# Mutating a minibinder against an archaeal probable endonuclease 4

Target, probable endonuclease 4: MTLLLGAHVSIAKSLDLAIDRALALKCDTFQIFTRNPRGWKYIPLKDSEINAFKEKLKKSNLKFPTAHMPYLPNLSSPNEETYKRSLESLILELERCGQLGIPYLVIHLGSHMGSGVEMGIKRIINACNEALEKVKNDTMILLENTAGQKNSVGALFEHLKEIIKGIKQEDRVMVCFDTCHALVSGYEIRNEKAINDVMSEFDRIIGLDRLKVVHINDSKGDIGSHLDRHEHIGLGYIGEKGFEAILKNDVIRKLPLILETPEDEKGGYERDLAKVRELAKI

Starting binder, 92 residues: QELTDLSIAVGFFMVADALEEVEERGEAPEEVKVAFDALMEQVEDVQDGDLKNPEFSRAARKAIKLAEKLKGMDKATEFLKRVLAHAEKLRQ

This is the structural model for those sequences.
Amino acid sequence: MTLLLGAHVSIAKSLDLAIDRALALKCDTFQIFTRNPRGWKYIPLKDSEINAFKEKLKKSNLKFPTAHMPYLPNLSSPNEETYKRSLESLILELERCGQLGIPYLVIHLGSHMGSGVEMGIKRIINACNEALEKVKNDTMILLENTAGQKNSVGALFEHLKEIIKGIKQEDRVMVCFDTCHALVSGYEIRNEKAINDVMSEFDRIIGLDRLKVVHINDSKGDIGSHLDRHEHIGLGYIGEKGFEAILKNDVIRKLPLILETPEDEKGGYERDLAKVRELAKI
Amino acid sequence: QELTDLSIAVGFFMVADALEEVEERGEAPEEVKVAFDALMEQVEDVQDGDLKNPEFSRAARKAIKLAEKLKGMDKATEFLKRVLAHAEKLRQ
Repeated sequence: MTLLLGAHVSIAKSLDLAIDRALALKCDTFQIFTRNPRGWKYIPLKDSEINAFKEKLKKSNLKFPTAHMPYLPNLSSPNEETYKRSLESLILELERCGQLGIPYLVIHLGSHMGSGVEMGIKRIINACNEALEKVKNDTMILLENTAGQKNSVGALFEHLKEIIKGIKQEDRVMVCFDTCHALVSGYEIRNEKAINDVMSEFDRIIGLDRLKVVHINDSKGDIGSHLDRHEHIGLGYIGEKGFEAILKNDVIRKLPLILETPEDEKGGYERDLAKVRELAKI
Repeated sequence: QELTDLSIAVGFFMVADALEEVEERGEAPEEVKVAFDALMEQVEDVQDGDLKNPEFSRAARKAIKLAEKLKGMDKATEFLKRVLAHAEKLRQ
């Protein structure tokens, strides 16, 4: 009965307060941005910031802290300036994760912008290989499956496999599975047979040993809609019965489960964390 | 000029740069930072053509309103207005 359940918490005011916020929510794990998501600039971490974060993390018993790359970078982009800035961001995120003792950096695979998915995959492979060559630490890049909008890369497990095949340091590249993205990209996951079949497919194509983090999010869009809009647990198209089934899966229930659900009039992380714990007992 | 996926991507690049200059001058209130954080959560969808996203429209209107008061944000707000107008037209 020991879930590793948490949420993407705010780093407002200072990084170490994210740990306080995760503890106040009674999380077992957590996710952060390592810097504000609205721009490109990385201000070097001061030793005091690093030390405060690491001290709190050590005392907290929180497991598997995770970073998420901001959304403005696009590692699939055919635009040279966008690609260069995105690669620089990946390098800096890997360095910052190493400084903070964060083992997992989740990335979105971006948009090929009409240049073709194969070229987008090639750019991602090159970016990951270059970043991992420059940054020698223990942080793993986690490729996140995507909703499959228009020109996005990563809606299919085959896309993730193709990227991994191109990685020179394959032990440094792993996977994050997002339940909302899986549903809207066309993977049926809402009953026990369905989620077990999807996990068997994941194992066949990618390998379950690469699955390190699950983003557990309900969906405002139905299967195949490609609508990347998260919903409160139980209130979307996955629903309570869908999550009951997902949380019974032996692989998923043992992994870090991270919420990225909304904060609105229907509630926030406190509500959604409680709902996940409720549904996992069934 | 027509809004393409690429010109939209480049436009958000410019928006981020403009806001960073305002922040470097110490002239970005917290409510502006919060509004642009919310806007950047929508950037992937909009860059890839999901302009019917009501969360983008809401975030963009708020960001524009707050940023119009700030020196150096004219081009950024004009760009956001163009994308928002295009998005609203697609809903009609």

The site is mostly loops. One target loop presents Arg38, Trp40 and Lys41, another offers Tyr71 and Leu72, and others supply polar groups such as His108, Gln149, Asp228 and Arg229. The binder meets them mainly with its acidic first and second helices.

All structures and binding changes here come from computational prediction, not measurement. Each step mutates the incumbent, the best design so far.

## 1. Lys33Asp/Glu44Arg

Both helix 2 residues face like charges: Lys33 lies against target Arg38, while Glu44, near target Asp228, touches Tyr71 and hydrogen-bonds to His108. Is predicted binding preserved, improved or reduced following Lys33Asp/Glu44Arg?

It is sharply reduced, and the starting design stays. Both new residues form salt bridges, but the His108 hydrogen bond disappears and binder Val43 loses target Tyr71. Those losses may outweigh the better charge pairing, though this step cannot separate the mutations.

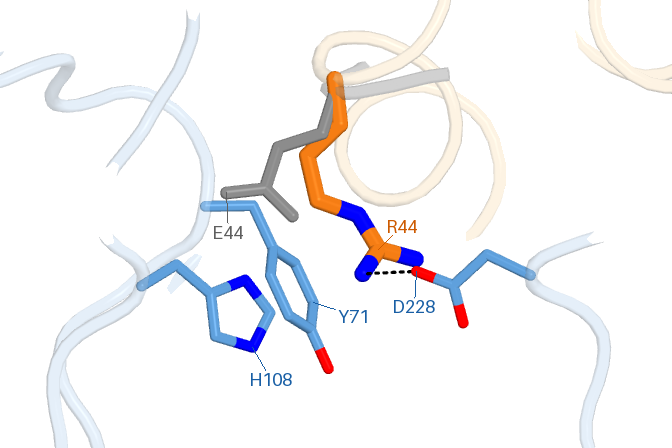
Glu44Arg beside target Tyr71, His108 and Asp228, with the old side chain gray, the new one orange and target residues blue. These views use one predicted model apiece and draw its polar contacts as dashes; the description keeps to bonds found in a majority of the models.

## 2. Glu20Asp

Glu20, in helix 1, rests against target Gly39, Trp40 and Lys41, hydrogen-bonding to the backbone of the last two. Would you expect Glu20Asp to loosen the binder's hold?

No, the predicted hold tightens, making this the incumbent. Asp20 keeps both backbone bonds, while binder Ala16, Asp37 and Met40 gain contacts along the same target loop. The shorter side chain probably lets that loop settle closer.

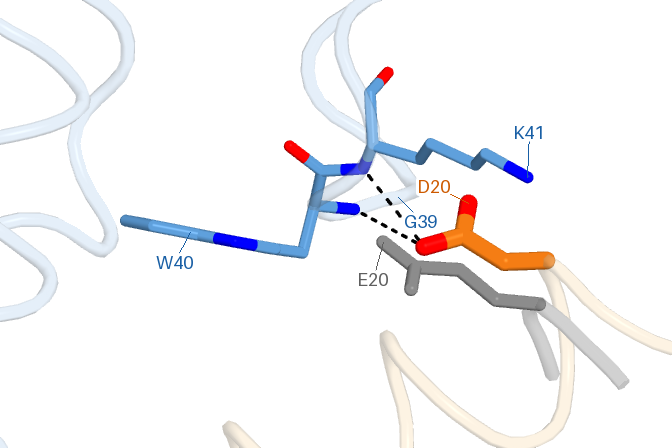
Glu20Asp with target Gly39, Trp40 and Lys41.

## 3. Asp45Leu

Asp45, in helix 2, sits near another negative charge, target Asp228. True or false: Asp45Leu strengthens predicted binding.

False; it is essentially unchanged, and the incumbent stays. Leucine lies against Asp228, and its backbone hydrogen-bonds to target Gln149. The repulsion it removes may have cost little.

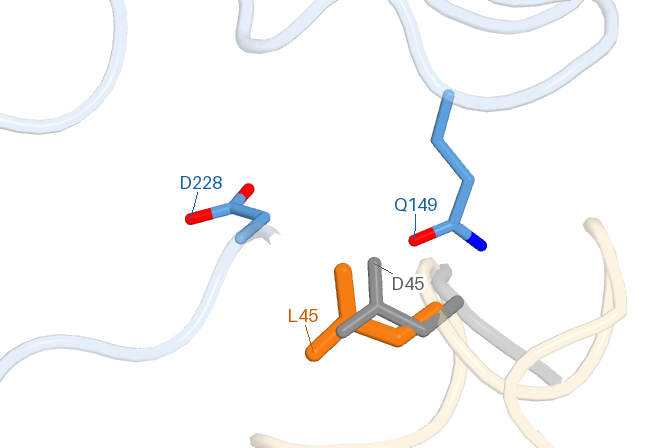
Asp45Leu with target Gln149 and Asp228.

## 4. Asp45Glu

Asp45Glu keeps the charge near target Asp228 but lengthens the side chain. Is modelled binding preserved, improved or reduced?

It is preserved, and Asp45 remains. Glu45 reaches target Gln149 with a hydrogen bond, while binder Asp37 loses some contact with target Arg38. With two acids and a leucine faring alike, position 45 appears tolerant.

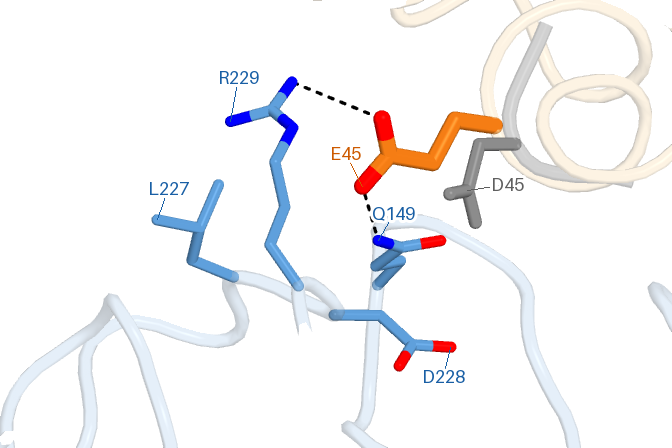
Asp45Glu with target Gln149, Leu227, Asp228 and Arg229.

## 5. Lys33Glu

Binder Lys33 still places a positive charge against target Arg38. Would you expect Lys33Glu to loosen the hold?

No, the computed hold is about the same, so the incumbent stands. Glu33 forms a salt bridge with Arg38, perhaps a redundant one, since binder Glu23 and Asp37 are already close by. Tolerance of an acid here points to Glu44Arg as the likelier culprit in step 1.

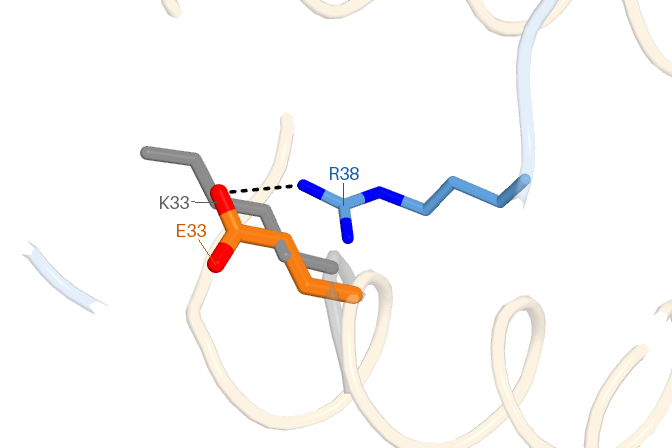
Lys33Glu with target Arg38.

## 6. Glu24Gln

Glu24, in helix 1, forms a salt bridge with target Lys41. True or false: Glu24Gln strengthens binding in the model.

False; predicted binding hardly moves, and Glu24 is retained. The neutral glutamine gives up the bridge and only grazes Lys41, suggesting that this charge pair contributes little.

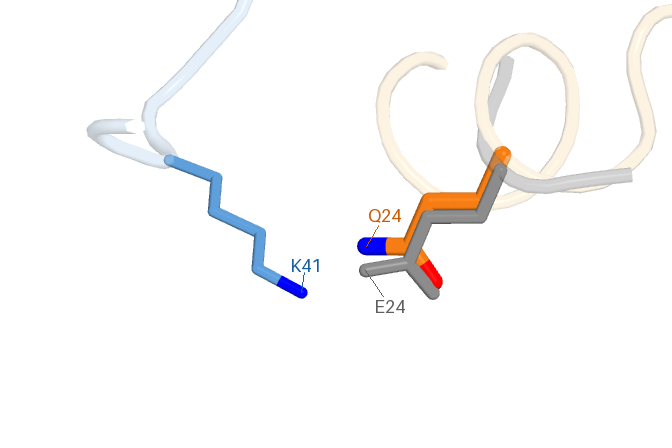
Glu24Gln with target Lys41.

## 7. Asp50Glu

Asp50, in a binder loop, makes only glancing contact with target Gln149 and Arg229. Does Asp50Glu preserve, improve or reduce predicted binding?

It preserves it, leaving the incumbent in place. Glu50 finds no lasting partner, and there was probably little contact to lose.

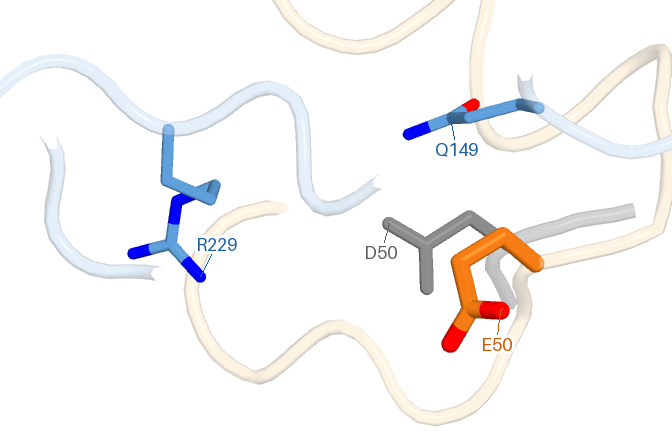
Asp50Glu with target Gln149 and Arg229.

## 8. Phe13Glu/Gln47Arg

Phe13, in helix 1, nestles among target Trp40, Leu72, Thr82 and Arg85. Gln47, in helix 2, just brushes Leu72. Would you expect Phe13Glu/Gln47Arg to loosen the hold?

No, the modelled hold tightens, and both mutations join the incumbent. Glu13 still touches Trp40, Leu72 and Thr82, and adds a hydrogen bond to Thr82. Arg47 hydrogen-bonds to the Leu72 backbone and meets target Asn74. This partly polar patch may reward side chains that both fill space and hydrogen-bond, but either mutation could be responsible.

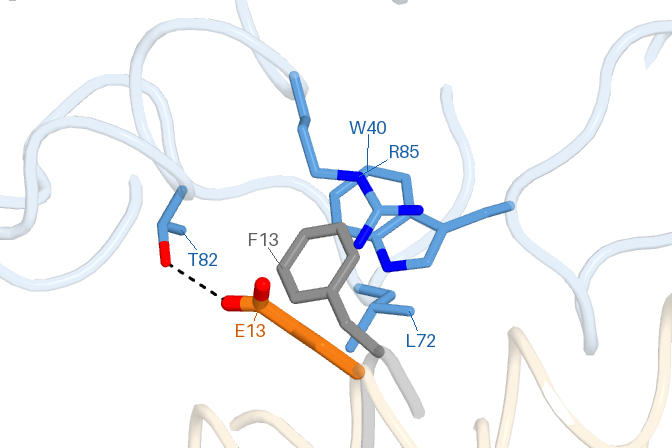
Phe13Glu with target Trp40, Leu72, Thr82 and Arg85.

## 9. Glu23Gly/Phe36His

Glu23, in helix 1, forms a salt bridge with target Arg38, and Phe36, in helix 2, leans on the same arginine. True or false: Glu23Gly/Phe36His strengthens predicted binding.

False; it weakens, and the pair is dropped. His36 maintains contact with Arg38, but Gly23 does not. The lost bridge, glycine's tendency to destabilize helices or the more polar ring could each contribute.

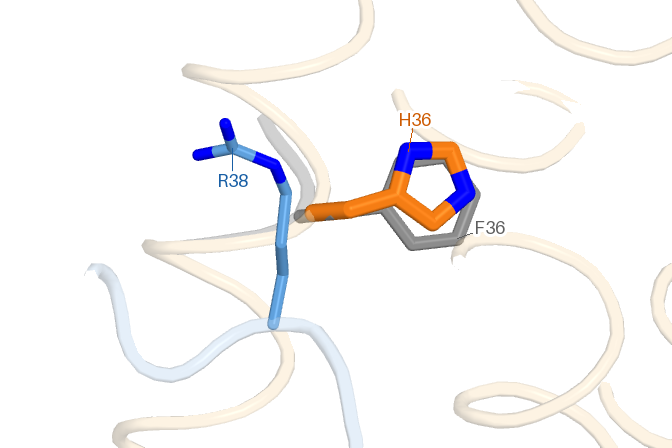
Phe36His with target Arg38.

## 10. Arg47Val

Binder Arg47 touches target Asn74 and bonds to the backbone of Leu72. Is computed binding preserved, improved or reduced following Arg47Val?

It is preserved, and the incumbent keeps Arg47. Valine loses both interactions and merely skims target Met113. Arginine's contacts therefore look dispensable, which suggests that Glu13 supplies most of the gain in step 8.

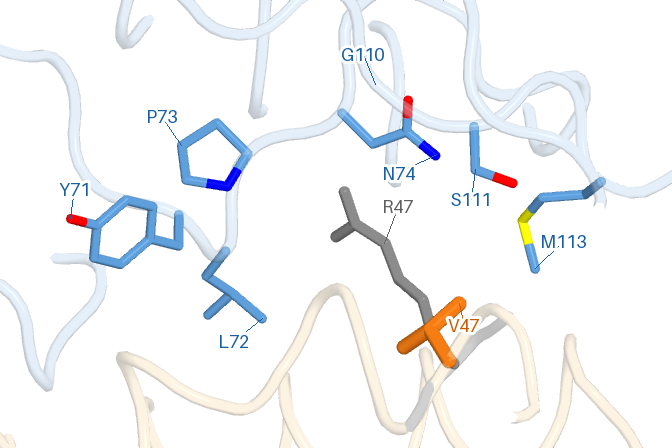
Arg47Val with target Tyr71, Leu72, Pro73, Asn74, Gly110, Ser111 and Met113.

## 11. Val43Lys/Asn53Met

Val43, in helix 2, sits against target Tyr71 and Leu72. Asn53, in a binder loop, hydrogen-bonds to target Arg229. Would you expect Val43Lys/Asn53Met to loosen the hold?

Yes, the predicted hold loosens, and neither mutation is kept. Lys43 retains only Leu72, while Met53 touches target Leu227 and Arg229 without the hydrogen bond. Binder Arg47 and Asp48 also lose hydrogen bonds, although Gln42 and Asp50 gain them. A charge on the hydrophobic patch is a plausible cause, but Met53 may share the blame.

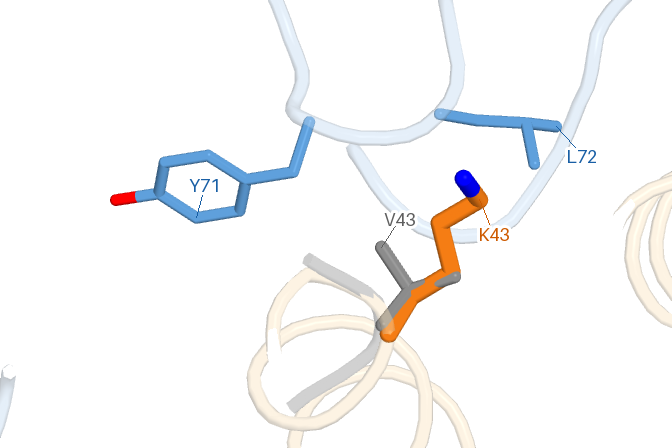
Val43Lys with target Tyr71 and Leu72.

## 12. Asp20Glu/Asp48Gly

Binder Asp20 bonds to the backbone of target Trp40 and Lys41, and Asp48, in helix 2, hydrogen-bonds to target Ser111. True or false: Asp20Glu/Asp48Gly strengthens modelled binding.

False; it gets far weaker, and the incumbent stands. Glu20 keeps the backbone bonds, but binder Ala16 loses target Gly39 and Trp40. Gly48 exchanges the Ser111 bond for a backbone-to-backbone bond with target Lys150. Reversing step 2 probably explains part of the drop, and removing the Asp48 side chain may add to it.

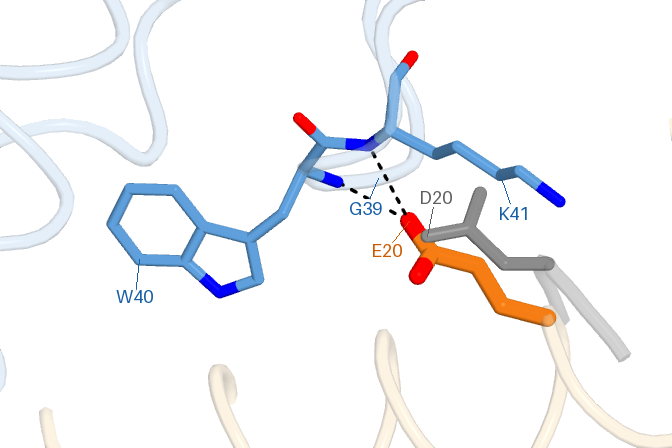
Asp20Glu with target Gly39, Trp40 and Lys41.

## 13. Asp20Tyr/Asn53Asp

Binder Asp20 engages the target backbone at Trp40 and Lys41, while binder Asn53 hydrogen-bonds to target Arg229. Is predicted binding preserved, improved or reduced following Asp20Tyr/Asn53Asp?

It is reduced, so the pair is discarded. Tyr20 touches Lys41 but makes neither backbone bond, and binder Ala16 again loses the loop. Asp53 gains a salt bridge with Arg229, and others appear elsewhere, but they seemingly cannot make up for the lost fit.

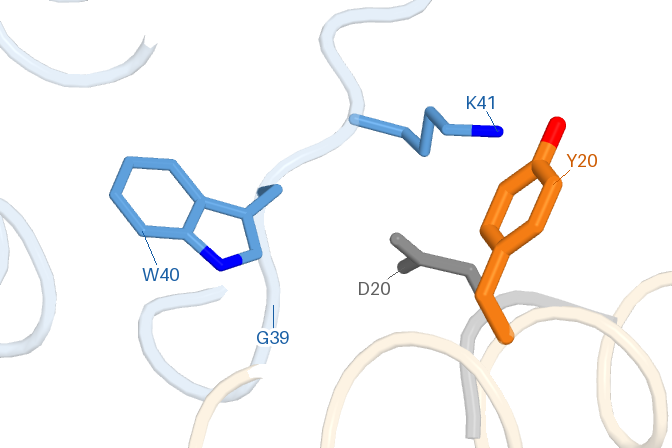
Asp20Tyr with target Gly39, Trp40 and Lys41.

## 14. Asp20Phe/Asp50Glu

In the incumbent, Asp20 holds the same stretch of target backbone, and binder Asp50 now forms a salt bridge with target Arg229. Would you expect Asp20Phe/Asp50Glu to loosen the hold?

Yes, the computed hold loosens, and the incumbent stays. Phe20 rests on target Lys41 without backbone bonds, binder Glu24 loses its bridge to that lysine, and Glu50 has no stable partner. Phe20 is the likelier cause, since Asp50Glu alone is neutral in step 7, although Asp50 has no bridge to lose there.

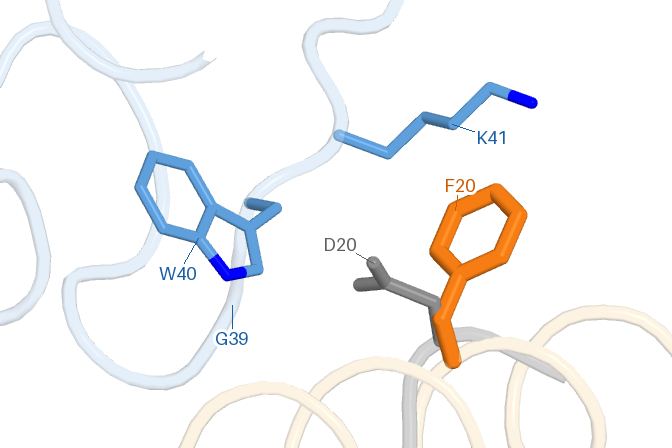
Asp20Phe with target Gly39, Trp40 and Lys41.

## What this target wants from a binder

The best design carries Phe13Glu/Glu20Asp/Gln47Arg and is predicted to bind far better than the start, with a confidently modelled interface.

Final sequence: QELTDLSIAVGFEMVADALDEVEERGEAPEEVKVAFDALMEQVEDVRDGDLKNPEFSRAARKAIKLAEKLKGMDKATEFLKRVLAHAEKLRQ

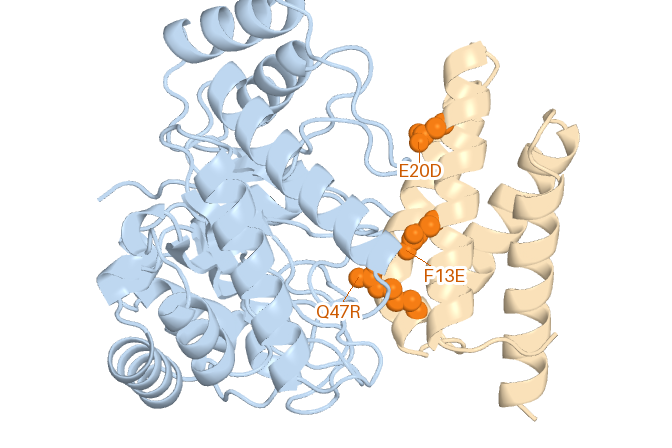
The final complex, with the target pale blue, the binder pale orange and the side chains that differ from the start as orange spheres.

The predictions most clearly favor a short acid at binder position 20, bonded to the backbone of target Trp40 and Lys41. Glutamate does less well there, as do both variants bearing aromatic rings. They also appear to favor glutamate at position 13, reaching target Thr82.

Paired mutations give more tentative support for keeping the binder's hydrophobic Val43 against target Tyr71 and Leu72, its Glu44 bonded to target His108, its Asp48 bonded to target Ser111, and its Glu23 and Phe36 around target Arg38. Binder positions 24, 33, 45, 47 and 50 tolerate the single mutations tried.

The predictions argue against bulk at position 20 and, less certainly, against positive charges at 43 or 44 and glycines in the interface helices. Extra salt bridges bring no predicted gain in these steps; close fit and well-placed hydrogen bonds appear to matter more.